# A nanobody against a Desulfurella OB domain

The binder covers a patch of beta strands and an adjoining loop on its target, the transport-associated OB type 1 domain-containing protein from Desulfurella. This surface offers exposed backbone, aromatic rings and several charged side chains. All structures and binding effects described here are computed predictions, not laboratory measurements.

Target sequence: MIINEIEGVLENTEFSNGVYFFEVNVKGDTFFILQLQNGCDKLNTVKLRFRENDVSIAKNAISEISISNIHKAIVKSIENGHLLARIELLYKGHLIYSLVTNKSLKKLNIKVNDEVYFLVKAISIEVLCE

Starting nanobody: EVQLVESGGGLVQPGGSLTLSCAASGFTFSVGAFAWYRQAPGKKRELVAGIFINGNALYMDSVKGRFTISRDNAKNSVYLQMNSLRAEDTAVYYCATNRKGGRITVGGDYDLWGQGTLVTVSS

The predicted pose of the binder on its target:
């Protein structure tokens, strides 16, 4: 199990009904996070962590979907197993891993150097302060 | 009248302490999140500290451990206790809120601001 980690700058935060909301800027892209604990009491650079099995891939832009975090990346490598494939994505200088079924990989016809979208739910991301 | 009024600014020596107050009127205080900003000459206005409705706070790194933000719903007031003051803390300090909820923004997109109170840290 690979845990993805990227850095960003906290832009906005909110607390309502026991839930913390974060907006984090990652080199011009905004990430949205919801969590029950305040993982950050500082106004500086934060780390975003999310598991490879929480990263979905789409070949084309999607606008009518409940997933809040949708960003472009370049496919750098694909590691094929029997049932699962690990896709390595280059995203703004970070390596991000997505674990998908081989059936999905073949259906999408994803190749190295393709531009794709990765998708992560706001509730699947953890915000950490250093 | 709907307003925030800061007070408590003044001249203080390095290492000294000062308490800023922000009095709110004309709106429901208890549902808001509040922030203190500061602006030094020639610098951008920057978020210093924020406080949520539940009393949890956040601070910029350079003031954490020295400054404490608090709120008193009975007095419709927010406070900033500033200890171990340094020359770089010299600025005009502003209180701000969004009257529509518990949002704290880094960029300063608030619908209500006070006029500010000057803090000078100098020997």
């Amino acid at each position: 199990m690979i845990i993805n980690e990227i850095e960003g700058v906290l832009e906005n935060t909110e607390f309502s009904n026991g839930v913390y909301f974060f907006e984090v800027n990652v080199k011009g892209d905004t990430f949205f996070i919801l969590q029950l604990q305040n993982g950050c009491d500082k106004l500086n650079t934060v780390k975003l962590r999310f598991r490879e099995n929480d990263v979905s891939i789409a070949k084309n832009a999607i606008s009518e979907i409940s997933i809040s975090n949708i960003h472009k990346a370049i496919v750098k490598s694909i590691e094929n197993g029997h049932l699962l494939a690990r896709i390595e994505l280059l995203y703004k200088g970070h390596l991000i891993y997505s674990l998908v079924t081989n059936k999905s990989l073949k259906k999408l016809n994803i190749k190295v150097n393709d531009e794709v979208y990765f998708l992560v739910k706001a509730i699947s991301i953890e915000v950490l302060c250093e | 009248e709907v307003q925030l009024v800061e007070s408590g600014g003044g001249l203080v020596q390095p290492g000294g302490s000062l308490t800023l107050s922000c009095a709110a009127s004309g709106f429901t205080f208890s549902v808001g999140a509040f922030a203190w900003y500061r602006q030094a000459p020639g610098k951008k206005r920057e978020l210093v500290a924020g406080i949520f409705i539940n009393g949890n706070a956040l601070y910029m790194d350079s003031v954490k451990g020295r400054f404490t933000i608090s709120r008193d719903n009975a007095k419709n007031s927010v406070y900033l206790q500033m200890n171990s003051l340094r020359a770089e803390d010299t600025a005009v300090y502003y209180c701000a809120t969004n009257r529509k909820g518990g949002r704290i923004t880094v960029g300063g997109d608030y619908d209500l601001w006070g006029q500010g109170t000057l803090v000078t840290v100098s020997s």

Numbering runs sequentially along each chain, without an antibody scheme. Residues belong to the binder unless marked as the target's. Each trial modifies the reference, meaning the best design so far, and only improvements are carried forward.

## CDR3 and the target's strand edge

Q: If we make p.Arg103Trp/p.Thr105Ile, do we lose predicted affinity?

A: Yes, predicted affinity falls sharply. In the reference, Arg103 forms a salt bridge with target Glu23 and lies against target Asn12 and Glu14, while Thr105 also touches target Asn12. The variant has no reliable placement. Losing the charge pair may matter, but the two replacements cannot be separated.

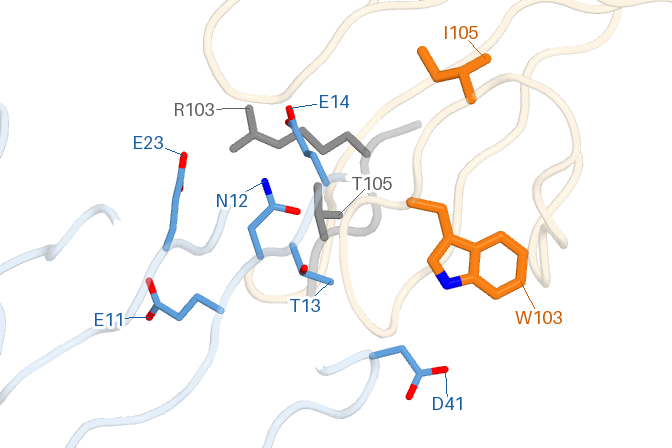
The p.Arg103Trp/p.Thr105Ile replacements near target Asn12, Glu14 and Glu23, with old side chains gray, new ones orange and target residues blue. Dashes in these pictures mark polar contacts in a single prediction; the description keeps to bonds found in a majority of the models.

Q: Is p.Ile53Val/p.Ile104Phe predicted to improve on the reference?

A: No, it is a large step backward. Ile53 in CDR2 only grazes target Phe15, whereas Ile104 makes a backbone hydrogen bond with target Thr13. The variant's position is uncertain, though a bulky ring could plausibly disturb that pairing.

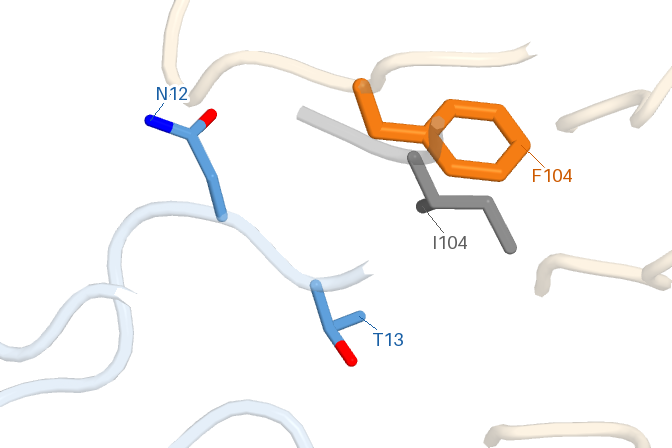
The p.Ile104Phe replacement, overlaid on the reference pose, beside target Asn12 and Thr13.

## The aromatic patch and neighboring strand contacts

Q: With p.Asn54Met, would the binder be expected to hold the target more firmly?

A: No, less firmly. Asn54 in CDR2 rests against target Phe15 and hydrogen-bonds to target Tyr20. No dependable new contacts emerge. Methionine is longer and lacks the amide, so losing that bond is a likely cause.

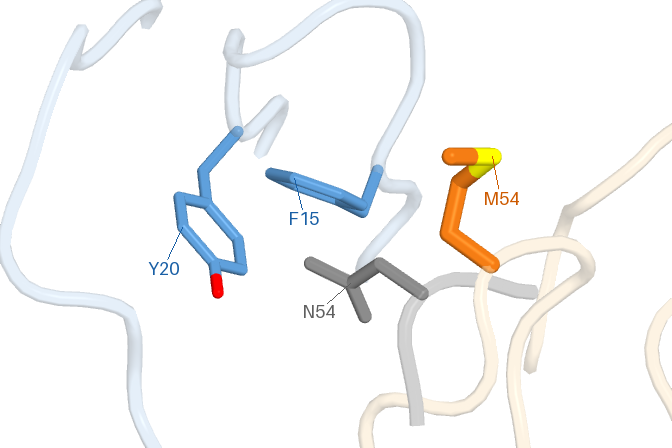
The p.Asn54Met replacement beside target Phe15 and Tyr20.

Q: Does p.Asn54Ile/p.Thr105His improve complementarity at the interface?

A: No, modelled binding worsens. Isoleucine removes the amide that bonds to target Tyr20, and histidine puts a ring where threonine meets target Asn12. Either could contribute, and the resulting arrangement is unresolved.

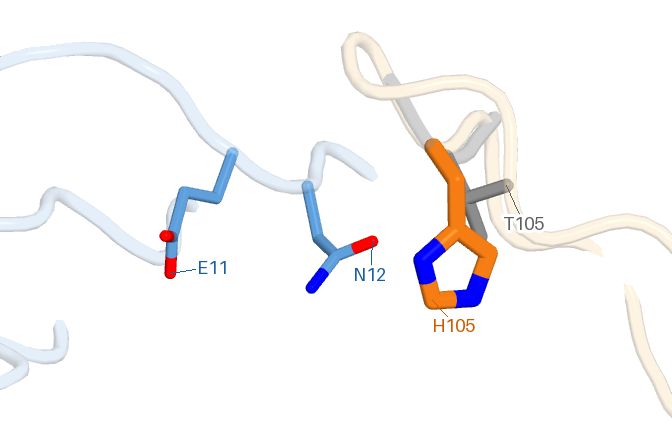
The p.Thr105His replacement near target Glu11 and Asn12.

Q: Is predicted binding diminished in the p.Phe52Ile/p.Asn54Tyr variant?

A: Yes, greatly. Phe52 in CDR2 sits against target Thr13, Glu14, Phe15 and Tyr20, sharing the last two with Asn54. The variant cannot be placed with confidence. A branched residue at 52 and a large ring at 54 may fit this shared surface poorly.

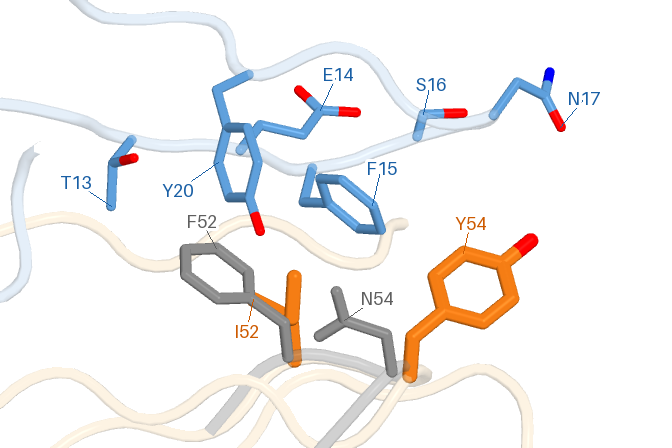
The p.Phe52Ile/p.Asn54Tyr replacements with target Thr13, Glu14, Phe15 and Tyr20.

Q: Does p.Asn54Asp/p.Asp109Gly tend to improve or spoil predicted binding?

A: It tends to spoil it. Aspartate keeps asparagine's shape but brings a charge to the site beside target Phe15 and Tyr20, which may be unfavorable. Asp109 has no lasting target contact, yet glycine there could loosen CDR3. No trustworthy complex distinguishes these explanations.

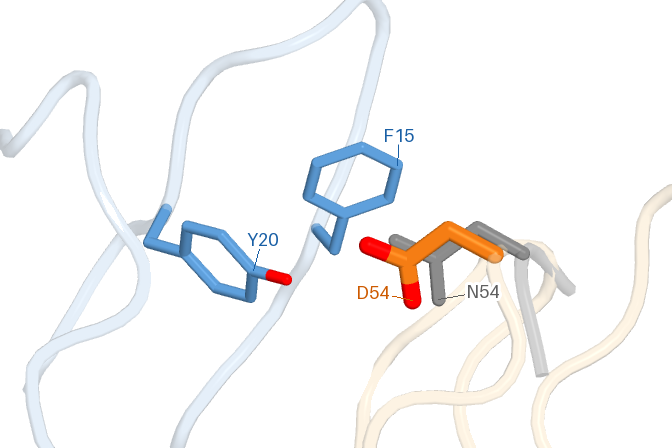
The p.Asn54Asp replacement next to target Phe15 and Tyr20.

Q: If we make p.Asn56Ile/p.Val106Asn, do we lose predicted affinity?

A: Yes, it falls. Asn56 hydrogen-bonds to target Tyr20, which isoleucine's side chain cannot do. Val106 leans on target Glu11 and pairs with its backbone. The new contacts are uncertain, so neither replacement can be singled out.

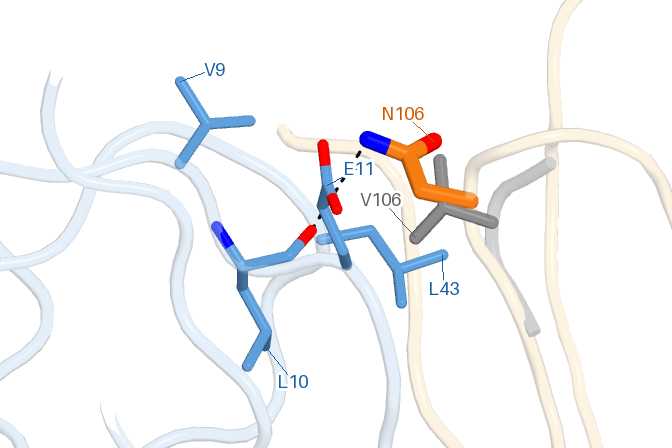
The p.Val106Asn replacement near target Leu10, Glu11 and Leu43.

Q: Is p.Val106Tyr predicted to be an improvement on the reference?

A: No, it is a step backward. Tyrosine may be too long to fit while preserving the backbone bond to target Glu11, although no convincing bound arrangement is available to check this.

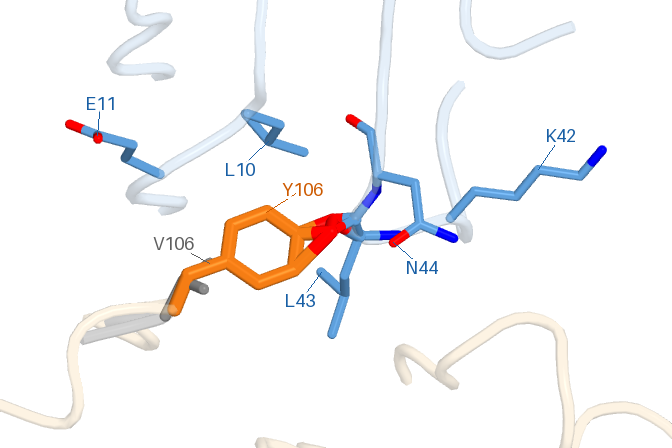
The p.Val106Tyr replacement with target Glu11, Leu43 and Asn44.

## The target's loop and the strand beside it

Q: With p.Ile53Thr/p.Asn56Phe, would the modelled binder hold on more firmly?

A: Yes, more firmly, and both replacements enter the reference. Position 56 trades its hydrogen bond to target Tyr20 for packing against target Tyr20, Gly39, Cys40 and Asp41. Thr53, like isoleucine, only brushes target Phe15. The ring spanning strand and loop is a plausible explanation, but this trial does not isolate it.

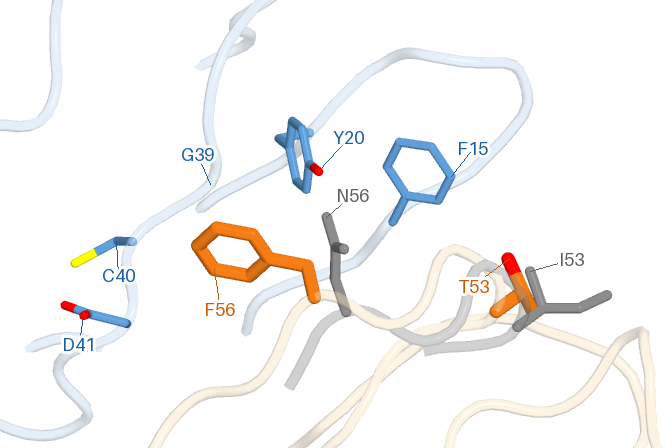
The p.Ile53Thr/p.Asn56Phe replacements with target Phe15, Tyr20, Gly39, Cys40 and Asp41.

Q: Does p.Ser30Pro/p.Phe56Asn improve the fit to the target?

A: No, computed binding worsens. Restoring asparagine removes the ring lying across target Tyr20 and the loop, and the binder's placement becomes doubtful. This is consistent with a useful Phe56, although proline could reshape CDR1, where Ser30 makes no stable target contact.

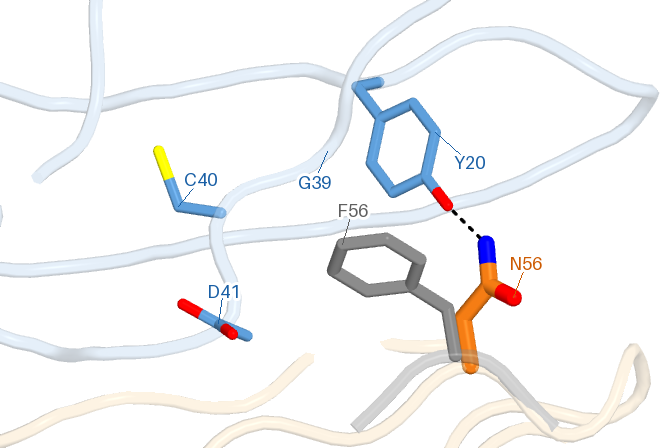
The p.Phe56Asn replacement beside target Tyr20, Gly39, Cys40 and Asp41.

Q: Is binding expected to diminish with p.Leu58Lys?

A: Yes, it is diminished in the prediction. Leu58 nestles against target Asp41 and Leu43. Lysine might seem a partner for that aspartate, but no reliable pairing appears. The site probably favors leucine's nonpolar packing over a charge.

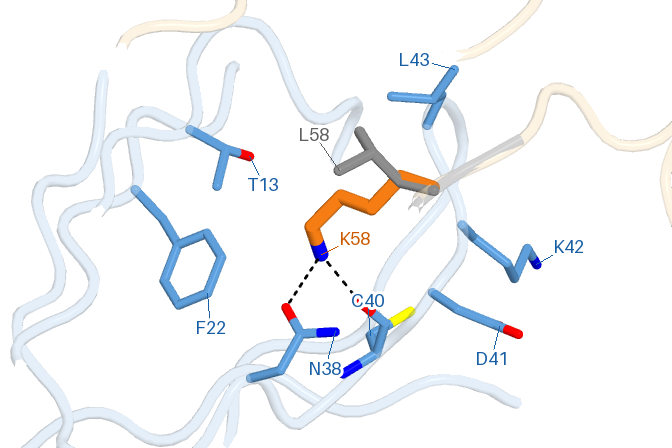
The p.Leu58Lys replacement near target Thr13, Asp41 and Leu43.

Q: Does p.Gly102Arg/p.Ile104Thr tend to help or spoil modelled binding?

A: It spoils it badly. In the reference, Gly102 and Ile104 make backbone hydrogen bonds with target Phe15 and Thr13, respectively. The variant's contacts are unresolved. Arginine may restrict a conformation that glycine allows, or threonine may support the pairing less well.

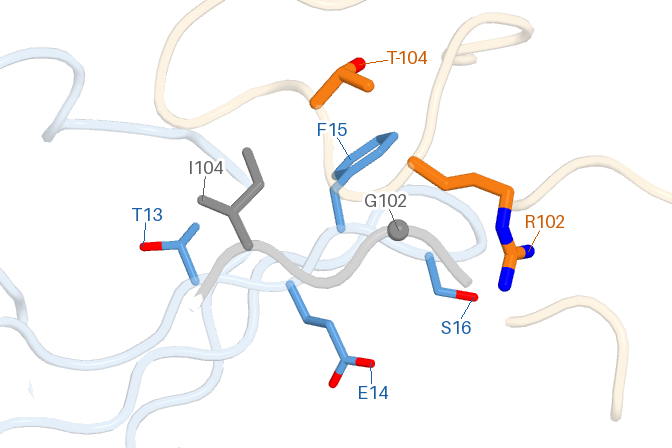
The p.Gly102Arg/p.Ile104Thr replacements along target Thr13 through Ser16.

Q: If we make p.Val106His, do we lose predicted affinity?

A: No, we gain a great deal, and His106 joins the reference. It keeps valine's packing and backbone bond with target Glu11 and adds a hydrogen bond to the backbone of target Leu43. Elsewhere, Met60 gains contact with target Leu43 and Asn44, Phe56 exchanges target Gly39 for Asn38, and Thr105 loses its packing against target Asn12. Histidine may offer the reach and geometry to link strand and loop, which the shorter asparagine and longer tyrosine may lack.

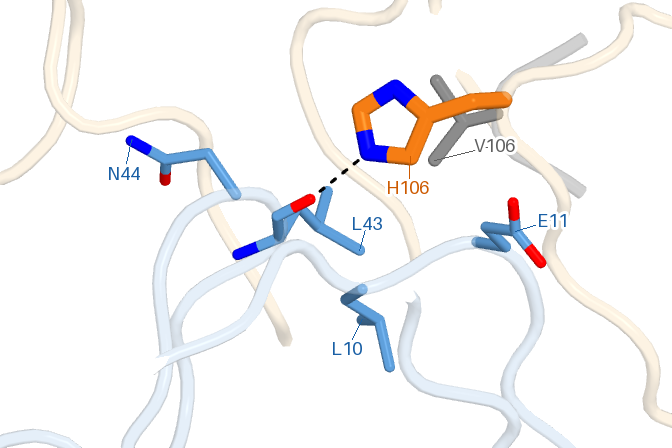
The p.Val106His replacement with target Leu10, Glu11, Leu43 and Asn44.

Q: Is p.Leu58Ile/p.Gly102Tyr predicted to improve on the reference?

A: No, it is a major setback. Isoleucine changes the branching at a position facing target Asp41 and Leu43, while tyrosine adds bulk where glycine pairs with target Phe15. No clear binding mode results. Both trials replacing Gly102 fare very poorly, suggesting little room there, but neither tests it alone.

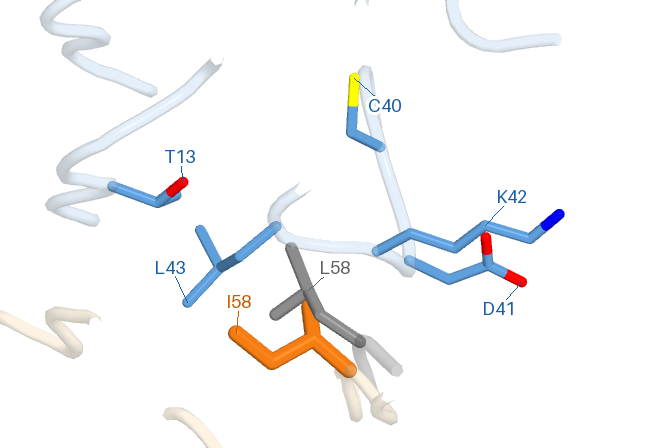
The p.Leu58Ile replacement near target Thr13, Asp41 and Leu43.

## CDR2 against target Phe15 and Tyr20

Q: With p.Phe52Leu, would the binder be expected to grip more firmly?

A: Yes, more firmly, so Leu52 is carried forward. Like phenylalanine, it touches target Thr13, Glu14, Phe15 and Tyr20. Thr53 gains a hydrogen bond to the backbone of target Phe15, while Gly102 loses its bond to that residue and Asp61 loses its salt bridge with target Lys42. The smaller side chain may let CDR2 settle more favorably.

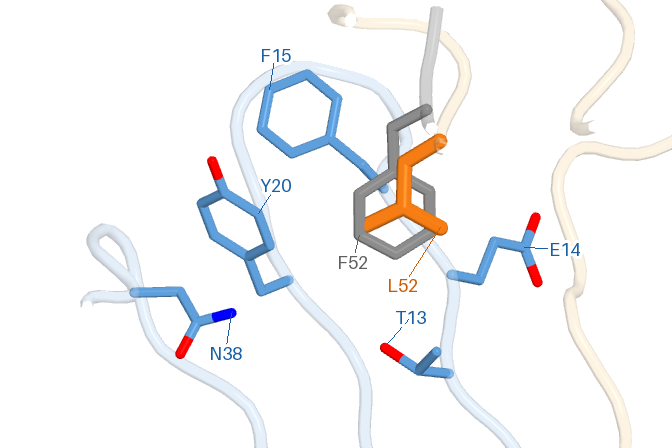
The p.Phe52Leu replacement among target Thr13, Glu14, Phe15 and Tyr20.

Q: Does p.Leu52Lys improve complementarity with the target?

A: No, predicted binding worsens severely. Although target Glu14 is close, lysine would probably bury a charge where leucine meets target Phe15 and Tyr20. Its own contacts cannot be established.

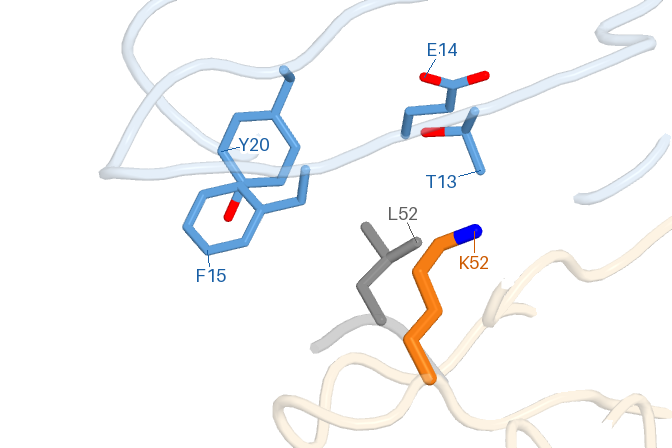
The p.Leu52Lys replacement with target Thr13, Glu14, Phe15 and Tyr20.

Q: Is computed binding diminished in the p.Asn54Ile variant?

A: Yes, drastically. Isoleucine, here tested alone, cannot supply the hydrogen bond to target Tyr20, and the complex becomes ill-defined. Together with the methionine, tyrosine and aspartate variants, this suggests that the site prefers a small, neutral, polar side chain.

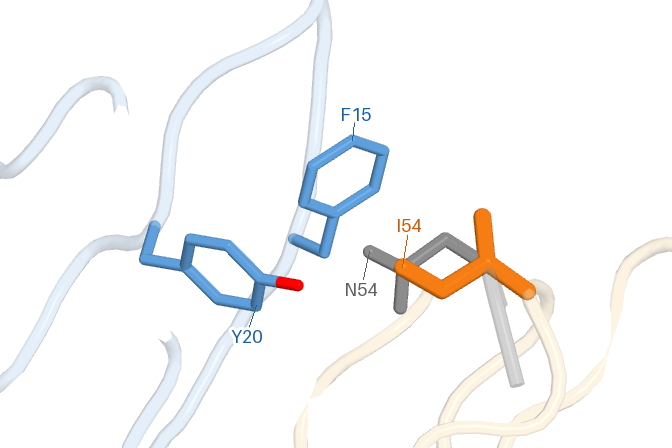
The p.Asn54Ile replacement beside target Phe15 and Tyr20.

## The whole interface

The best design carries p.Phe52Leu/p.Ile53Thr/p.Asn56Phe/p.Val106His. It is predicted to bind far better than the starting nanobody, with a confidently modelled interface.

Final sequence: EVQLVESGGGLVQPGGSLTLSCAASGFTFSVGAFAWYRQAPGKKRELVAGILTNGFALYMDSVKGRFTISRDNAKNSVYLQMNSLRAEDTAVYYCATNRKGGRITHGGDYDLWGQGTLVTVSS

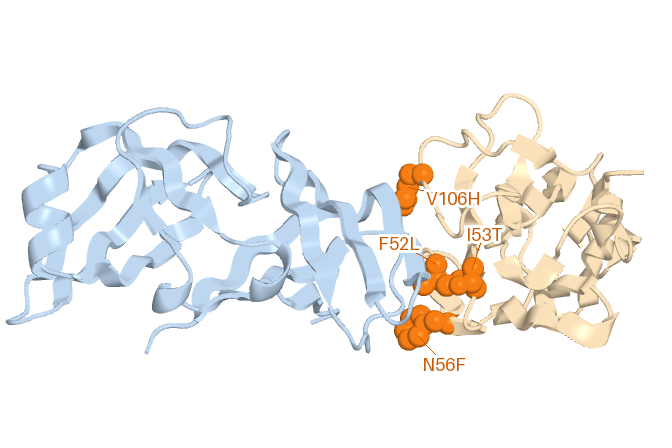
The final complex, with the target pale blue, the binder pale orange and side chains that differ from the start as orange spheres.

The predictions favor a binder that engages both the strands and the loop. On the aromatic patch, they favor nonpolar leucine at 52, threonine at 53 bonding to the backbone of target Phe15, asparagine at 54 bonding to target Tyr20, and phenylalanine at 56 reaching the loop, though Thr53 and Phe56 are supported only as a pair. Along the strand, Ile104 and His106 supply backbone bonds, His106 also reaches target Leu43, Thr105 bonds to target Asn12, and positively charged Arg103 pairs with target Glu23. At the loop, nonpolar Leu47, Leu58 and Met60 gather around target Leu43, Tyr59 contributes backbone bonds, and Lys64 pairs with target Asp41.

The predictions disfavor lysine at 52 or 58, nonpolar replacements for Asn54, and tyrosine at 106. Paired replacements also argue, less directly, against disturbing Gly102 through Thr105.